# Side-chain swaps in a nanobody against a Deinococcus PqqD family protein

The target, a PqqD family protein from Deinococcus: MNQKYEVNPDVLVTDLDDELALLDPHTSRMYTLNAVGRAIWQALRVGGKREDQLVQVVTQEFDVAASQAQADIRTLLGDLDREGLVRRV

The starting nanobody: QVQLVETGGGLVQPGGSLRLSCAASGFPIGDKNMGWARQVPGKGLEWVSYIETDDTISYQDSVKGRFTISRDNAKSTVYLQMNSLKPEDTAVYYCATVIVRRRGMYIFDSWGQGTQVTVSS

A model of the two together, with the target as the first chain:
């Protein structure tokens, strides 16, 4: 079962060098993502991605073990989904 | 109901200082993480600083060493002391409540109306 995630197109994005600010115009909440979270969001903006594809993005760009990247990605995707910033597809 | 009112903005020359205040009502400010964000012309909304309930403080790199966040729980007020101001600090500054999530995600949740800071010769 290959669950994919895609960004919510209503989210407004501000680039802050190595971070990212996301604004949900429906709730007026602003979310900050660090460098790893920014890389994940940018990969998802290109098109829907599975967790294993995002692990590849993170491990290619950052010095982090694949198992740690997978755990972090799973947690972040869960939080983003809970906030309505991404959708399961 | 959370209500936040920012004051203290204005026009200042480069190198100058301003102190922003955020008067909070409807909640004990010691129970919430508090922060400042700014709407920069042409760039969008970005975080500036936040102070957690345990007084852990964080600053955006571009303001580190120049800005100081503080709060006075008895006065229900959050402050942002801004020193060595630069033209790029020009923005509308907003006070907000902040929710901390795992893996470095922060949520700026409730906002005031903002106060304009303009740094110009």
């Amino acid at each position: 079962m290959n669950q994919k995630y895609e960004v919510n197109p209503d989210v407004l994005v501000t680039d802050l060098d190595d971070e990212l600010a996301l604004l949900d115009p429906h709730t007026s909440r602003m979310y900050t993502l660090n460098a790893v979270g920014r890389a994940i969001w940018q990969a998802l903006r290109v098109g829907g991605k599975r967790e294993d594809q995002l692990v590849q993005v993170v491990t290619q760009e950052f010095d982090v073990a694949a198992s740690q990247a997978q755990a972090d990605i799973r947690t972040l995707l869960g939080d983003l989904d809970r906030e309505g910033l991404v959708r399961r597809v | 109901q959370v209500q936040l009112v920012e004051t203290g903005g204005g026009l200042v020359q480069p190198g100058g200082s301003l102190r922003l205040s955020c008067a909070a009502s409807g909640f004990p400010i010691g129970d919430k993480n508090m922060g400042w964000a700014r709407q920069v012309p042409g760039k969008g909304l970005e975080w500036v600083s936040y102070i957690e309930t345990d007084d852990t403080i964080s600053y955006q790199d571009s303001v580190k060493g120049r800005f100081t966040i503080s709060r006075d729980n008895a006065k229900s007020t959050v402050y942002l002391q801004m020193n060595s101001l630069k033209p790029e600090d020009t923005a509308v500054y907003y006070c907000a409540t902040v929710i901390v999530r795992r893996r470095g995600m922060y949520i700026f949740d409730s906002w005031g109306q903002g106060t304009q800071v303009t740094v110009s010769s």

The site combined a strand region of the target, centred on Ser28 to Leu33, with a helical face carrying Thr75, Asp79 and Glu83. The nanobody's CDR3 loop spanned the two, with Tyr106 and Phe108 pairing backbone to backbone with target Thr32 and Met30, and Arg101 to Arg103 lying toward the helix. Framework residues Leu45, Glu46, Trp47 and Trp111 also met the strands. Numbering is sequential along each chain and follows no antibody scheme. All structures and binding outcomes here were computed, and none was measured.

1. Swapping Arg102 to Phe, Arg103 to Ala and Asp109 to Tyr gave a variant that ranked far worse than the starting design. The two arginines had rested on target Thr75, and salt bridges had joined binder Arg103 to target Asp72 and binder Asp109 to target Arg29. The variant could not be placed reliably, so the loss of charge pairing was only a plausible cause.

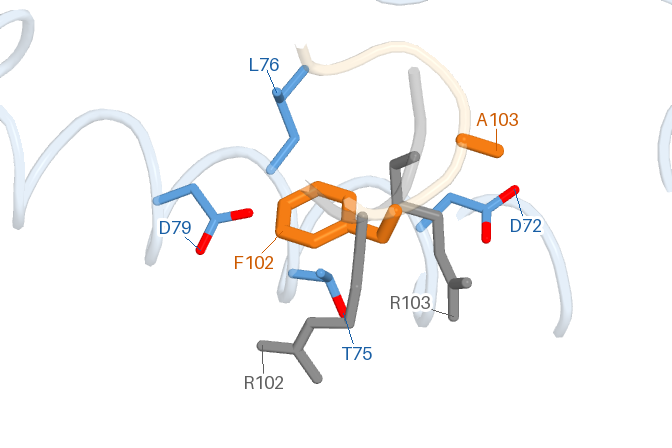
Arg102 to Phe and Arg103 to Ala, laid onto the earlier pose near target Asp72, Thr75 and Asp79, with old side chains gray, new ones orange and target residues blue. Dashes in these pictures mark polar contacts in a single prediction; a bond that most other predictions lack is treated as absent in the text.

2. With Ile99 to Val and Tyr106 to Trp, the nanobody ranked worse. Ile99 had only grazed target Arg29, and valine made no lasting contact. Trp106 kept the backbone pairing with target Thr32 but lost a further hydrogen bond to that residue, while binder Arg102 left target Thr75. New contacts from binder Gly104 to target Asn34 and binder Met105 to target Tyr31 evidently did not compensate.

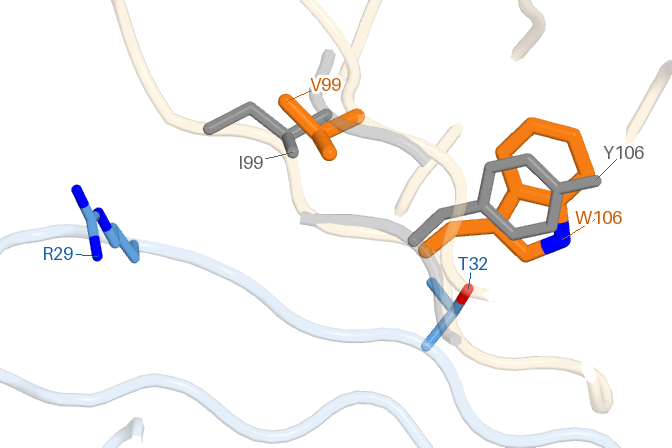
Tyr106 to Trp and Ile99 to Val, with target Arg29 and Thr32.

3. Arg101 to Lys together with Phe108 to Asp ranked far worse. Arg101 had formed a salt bridge with target Glu83, and the Phe108 ring had lain against target Met30. No dependable pose emerged. Since lysine preserves the positive charge, the likelier culprit was a carboxylate facing a nonpolar methionine, although the swaps were not separated.

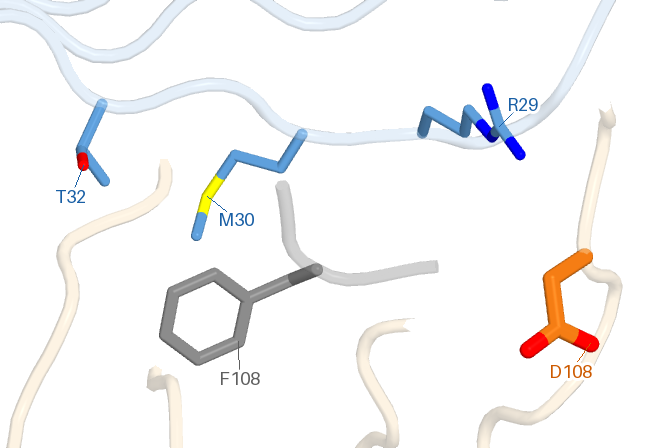
Phe108 to Asp, laid onto the earlier pose beside target Arg29, Met30 and Thr32.

4. The combination of Ile99 to Trp, Met105 to Phe and Asp109 to Tyr ranked far worse. Met105 had fitted against target Leu33 and Asp79, where strand and helix meet, and a rigid ring may have suited that space poorly. Tyrosine also removed the charge that paired with target Arg29. Without a trustworthy pose, neither explanation could be checked.

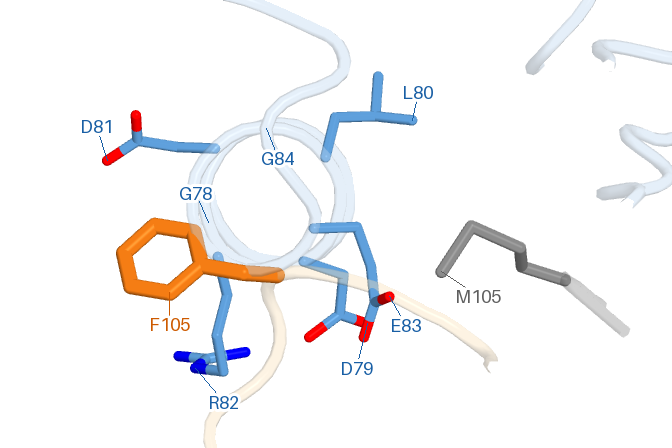
Met105 to Phe, laid onto the earlier pose alongside target Gly78 to Gly84.

5. Changing Arg102 to Gln and Tyr106 to Leu ranked better, and this became the best design so far. Glutamine still lay against target Thr75, and leucine kept the backbone hydrogen bonding to target Thr32. These unchanged contacts did not explain the gain, but they showed that neither the charge at 102 nor the ring at 106 was required.

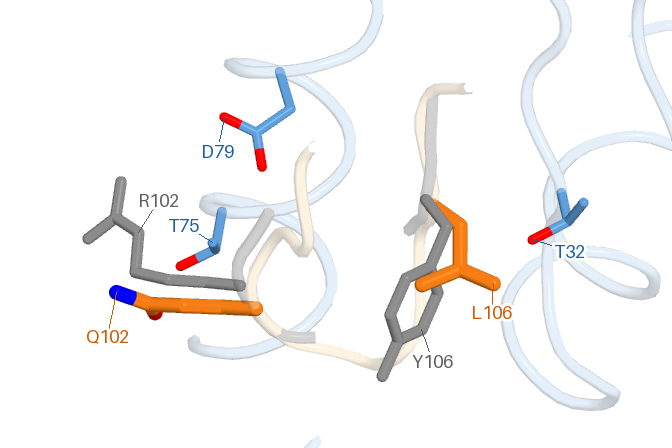
Tyr106 to Leu and Arg102 to Gln, with target Thr32, Thr75 and Asp79.

6. On that background, Ile107 to Tyr with Phe108 to Arg ranked far worse. Ile107 had nestled among target Arg29, Tyr31 and Glu83, while Phe108 covered target Met30. The variant's placement was uncertain. Extra bulk at 107, a charge at 108, or both may have disturbed the stretch of CDR3 that paired with the target strand.

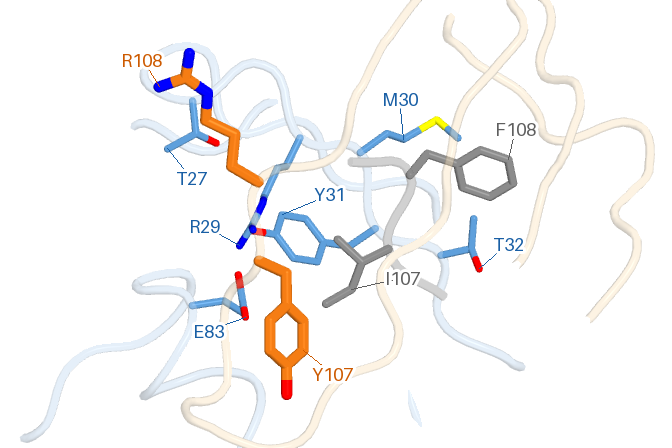
Ile107 to Tyr and Phe108 to Arg, laid onto the earlier pose near target Arg29, Met30, Tyr31 and Glu83.

7. The single swap Met105 to Lys ranked far worse. Methionine had touched target Leu33 and Asp79, and with lysine no convincing pose was found. Lysine is similarly long and flexible, and might have been expected to pair with the aspartate. The result suggested instead that this side chain occupied a largely nonpolar space, where burying a charge would be costly.

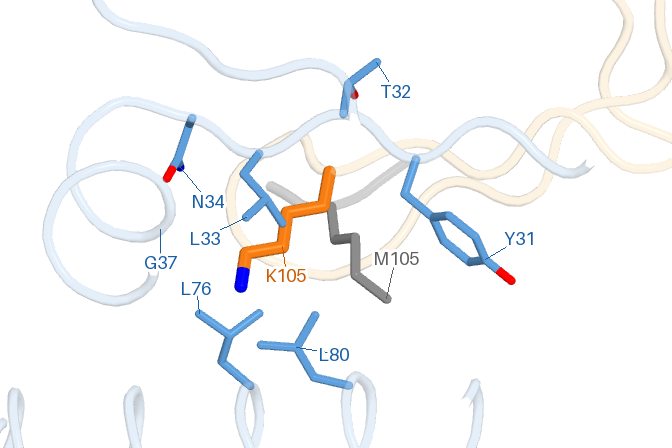
Met105 to Lys, laid onto the earlier pose among target Tyr31, Leu33, Leu76 and Leu80.

8. Gln102 to Pro, on its own, ranked better and was carried forward. Proline sat against target Thr75 as glutamine had, and the differences appeared in its neighbours. Binder Arg101 gained a salt bridge with target Asp79, and binder Met105 added contacts with target Tyr31 and Leu80. Proline restricts the backbone, so it may have held the loop in a shape that suited the helical face.

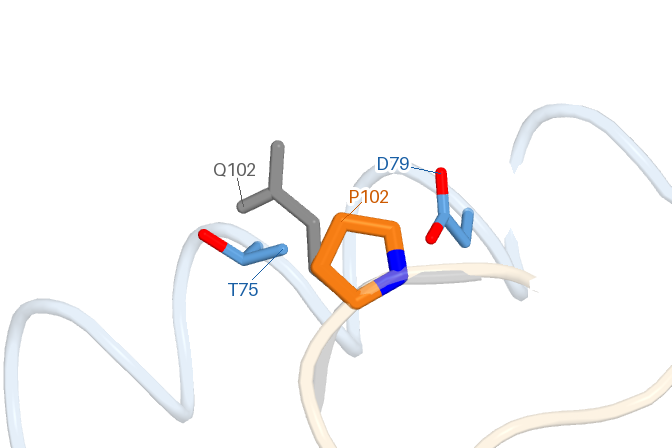
Gln102 to Pro, with target Thr75 and Asp79.

9. A variant carrying Arg101 to Glu, Leu106 to Thr and Phe108 to Tyr ranked worse. Arg101 had paired with target Asp79 while lying near the like charge of target Arg82. Glutamate reversed this, bridging to the arginine and approaching the aspartate. Thr106 retained only the backbone pairing with target Thr32, losing leucine's packing, whereas Tyr108 preserved the contacts with target Met30. The contacts thus pointed more toward 101 and 106, without isolating either.

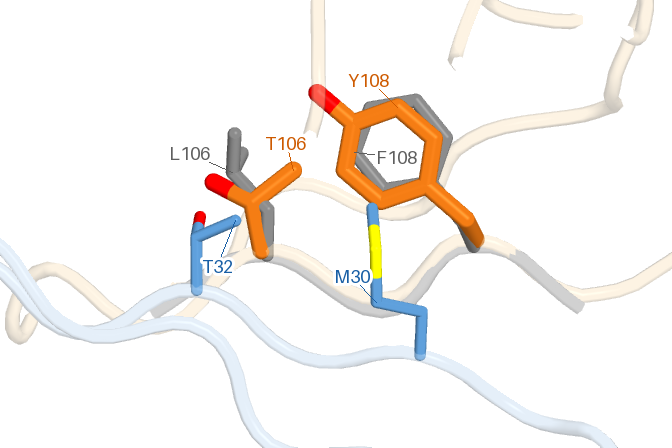
Phe108 to Tyr and Leu106 to Thr, with target Met30 and Thr32.

10. Thr56 to Asp in CDR2, paired with Arg101 to Ala, ranked far worse. Position 56 had no persistent contact with the target before or after. Alanine gave up the salt bridge to target Asp79, and binder Met105 lost touch with target Leu80. Removing the arginine was the more likely cause, though an indirect effect of Asp56 remained possible.

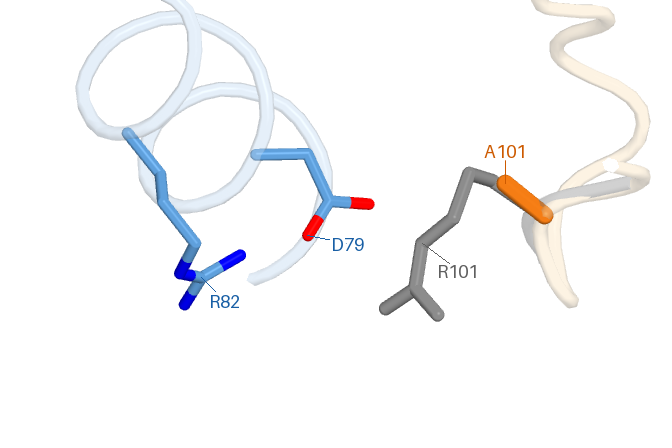
Arg101 to Ala, with target Asp79 and Arg82.

11. Combining Ile29 to Leu in CDR1 with Arg101 to Ala and Asp109 to Glu ranked far worse. Binder residue 29 stayed off the interface, and Glu109 maintained the salt bridge to target Arg29. Ala101 merely brushed target Asp79, and binder Met105 came away from target Tyr31 and Leu80. A second large drop with alanine at 101 strengthened the inference that the arginine helped seat the loop.

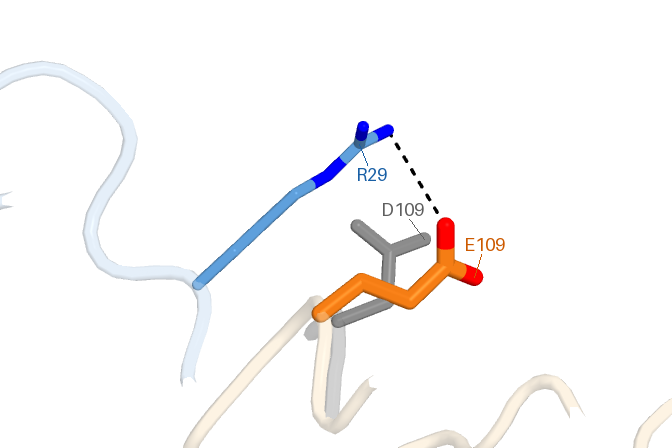
Asp109 to Glu, with target Arg29.

12. The adjacent swaps Ile107 to Val, Phe108 to Ile and Asp109 to Val ranked far worse. The pose shifted, with the strand pairing slipping by one residue. Val107 now paired with target Thr32, Ile108 lay against target Tyr31 and Glu83, and Val109 paired with target Met30. Framework Leu45, Glu46 and Trp47 lost their respective contacts with target Met30, Leu16 and Glu19, suggesting that the original register also positioned the body of the nanobody.

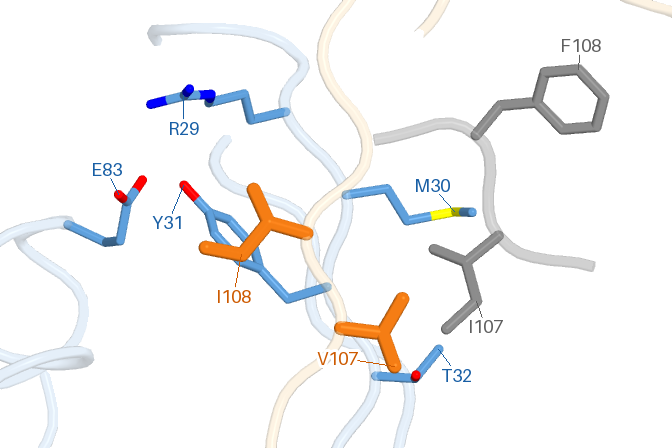
Phe108 to Ile and Ile107 to Val, with the old binder laid onto the new pose near target Arg29 to Thr32 and Glu83.

13. With Leu106 to Trp, Ile107 to Tyr and Phe108 to Met, the design ranked far worse. The replaced side chains had covered target Arg29 through Thr32, and the variant had no reliable placement. It shared Tyr107 with variant 6, which hinted at crowding there, but both variants also changed Phe108.

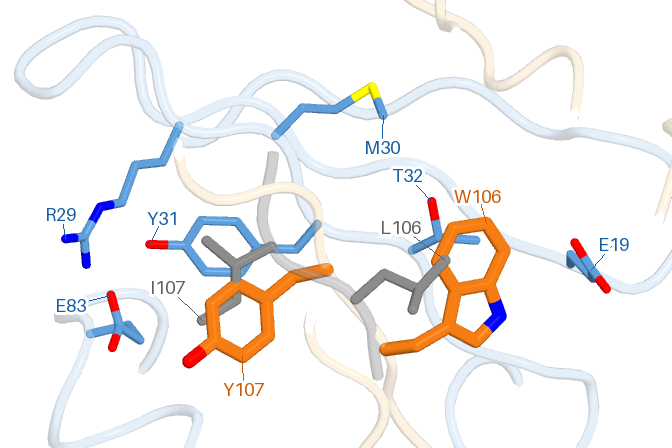
Ile107 to Tyr and Leu106 to Trp, with target Glu19, Arg29, Tyr31, Thr32 and Glu83.

14. Ile29 to Leu, Asp31 to Asn and Arg103 to Ser ranked better, and all three entered the best design so far. Neither CDR1 position engaged the target. Arg103 had made a salt bridge to target Asp72 and a backbone hydrogen bond to target Asn34. Serine gave these up, lay against target Thr75 and Leu76, and hydrogen bonded to target Asp79 through backbone and hydroxyl. Binder Arg101 also settled against that aspartate, although binder Met105 lost target Leu80. A closer fit to the helix was the likeliest benefit, but the serine was never tested alone.

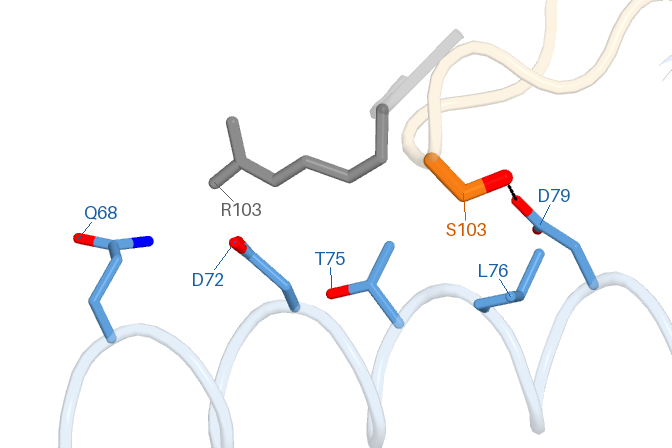
Arg103 to Ser, with target Asp72, Thr75, Leu76 and Asp79.

15. Swapping Arg101 to Asp, Phe108 to Leu and Asp109 to Tyr ranked far worse. Asp101 bridged to target Arg82 but brought a negative charge close to target Asp79 and Glu83. Leu108 kept the contacts with target Met30, while Tyr109 replaced the salt bridge to target Arg29 with a glancing touch. Poorer charge matching at both ends of this segment probably contributed.

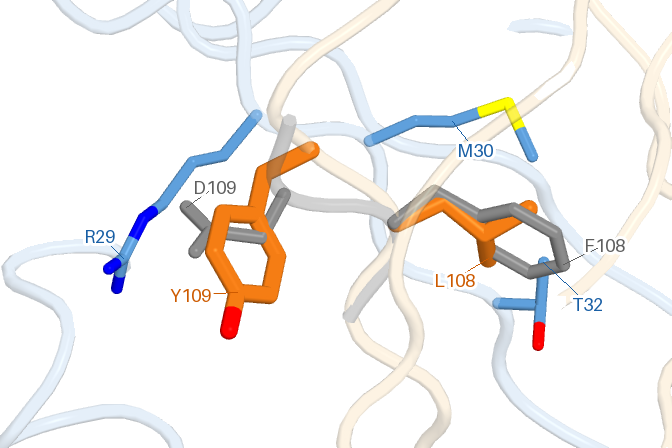
Phe108 to Leu and Asp109 to Tyr, with target Arg29, Met30 and Thr32.

16. Met105 to Asn with Leu106 to Gln ranked far worse. Methionine had reached target Tyr31, Leu33 and Asp79, whereas the shorter asparagine touched only target Thr32 and Leu33. Gln106 kept its backbone bonding and exchanged packing on target Thr32 for a side-chain hydrogen bond. Binder Arg101 also stopped resting against target Asp79. As in variant 7, polar chemistry seemed a poor substitute for nonpolar packing here.

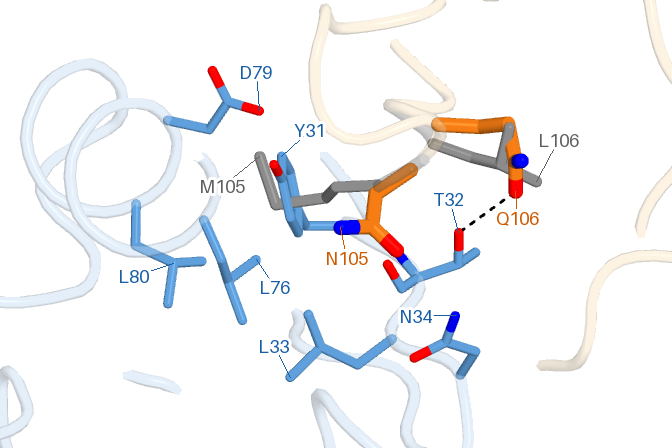
Met105 to Asn and Leu106 to Gln, with target Tyr31, Thr32, Leu33 and Asp79.

17. The variant with Leu106 to His, Ile107 to Trp and Asp109 to Glu ranked far worse. His106 still paired with and lay against target Thr32, though with less hydrogen bonding. Trp107 touched the same residues as isoleucine had, and Glu109 kept the bridge to target Arg29. The unchanged binder Phe108, however, lost its packing against target Met30. The bulky indole may have displaced its neighbour, but the contacts only partly explained so large a drop.

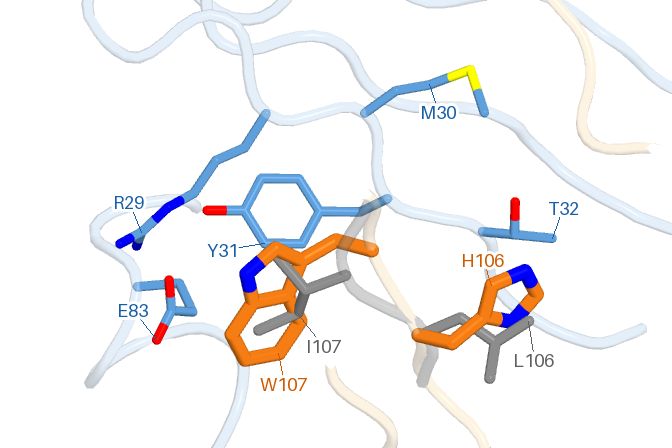
Ile107 to Trp and Leu106 to His, with target Arg29 to Thr32 and Glu83.

The best design overall was variant 14, carrying Ile29 to Leu, Asp31 to Asn, Arg102 to Pro (by way of Gln), Arg103 to Ser and Tyr106 to Leu. It ranked far better than the start, and its interface was predicted with confidence.

Its sequence: QVQLVETGGGLVQPGGSLRLSCAASGFPLGNKNMGWARQVPGKGLEWVSYIETDDTISYQDSVKGRFTISRDNAKSTVYLQMNSLKPEDTAVYYCATVIVRPSGMLIFDSWGQGTQVTVSS

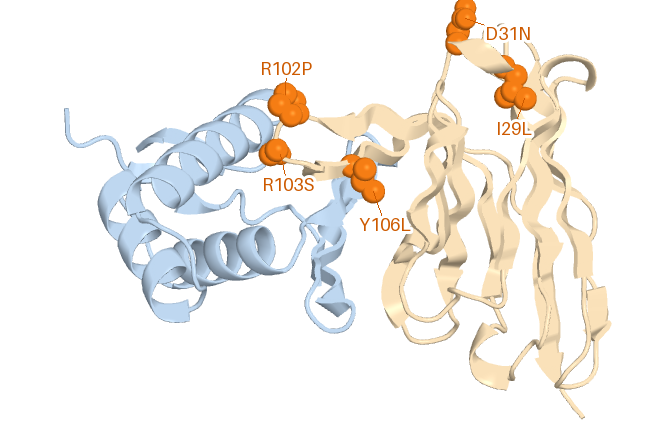
The whole final complex, with the target pale blue, the binder pale orange and the side chains that differ from the start as orange spheres.

Against this target, the predictions favored a CDR3 whose backbone at 106 and 108 paired with target Thr32 and Met30, supported by a run of nonpolar side chains. These were a flexible Met105 between strand and helix, Leu106 on target Thr32, a compact Ile107 beside target Tyr31, and Phe108 over target Met30. In that register, framework Leu45 and Trp111 also covered target Met30, while framework Glu46 and Trp47 reached target Leu16 and Glu19.

Around this core, the predictions favored Arg101 facing target Asp79, a proline at 102, a small hydrogen-bonding serine at 103, and an acidic residue at 109 facing target Arg29. They disfavored lysine at 105 outright. On the less direct evidence of combined swaps, they also argued against asparagine or phenylalanine at 105, alanine or an acid at 101, large aromatics at 107, a charge at 108, loss of the acid at 109, and changes that shifted the strand register.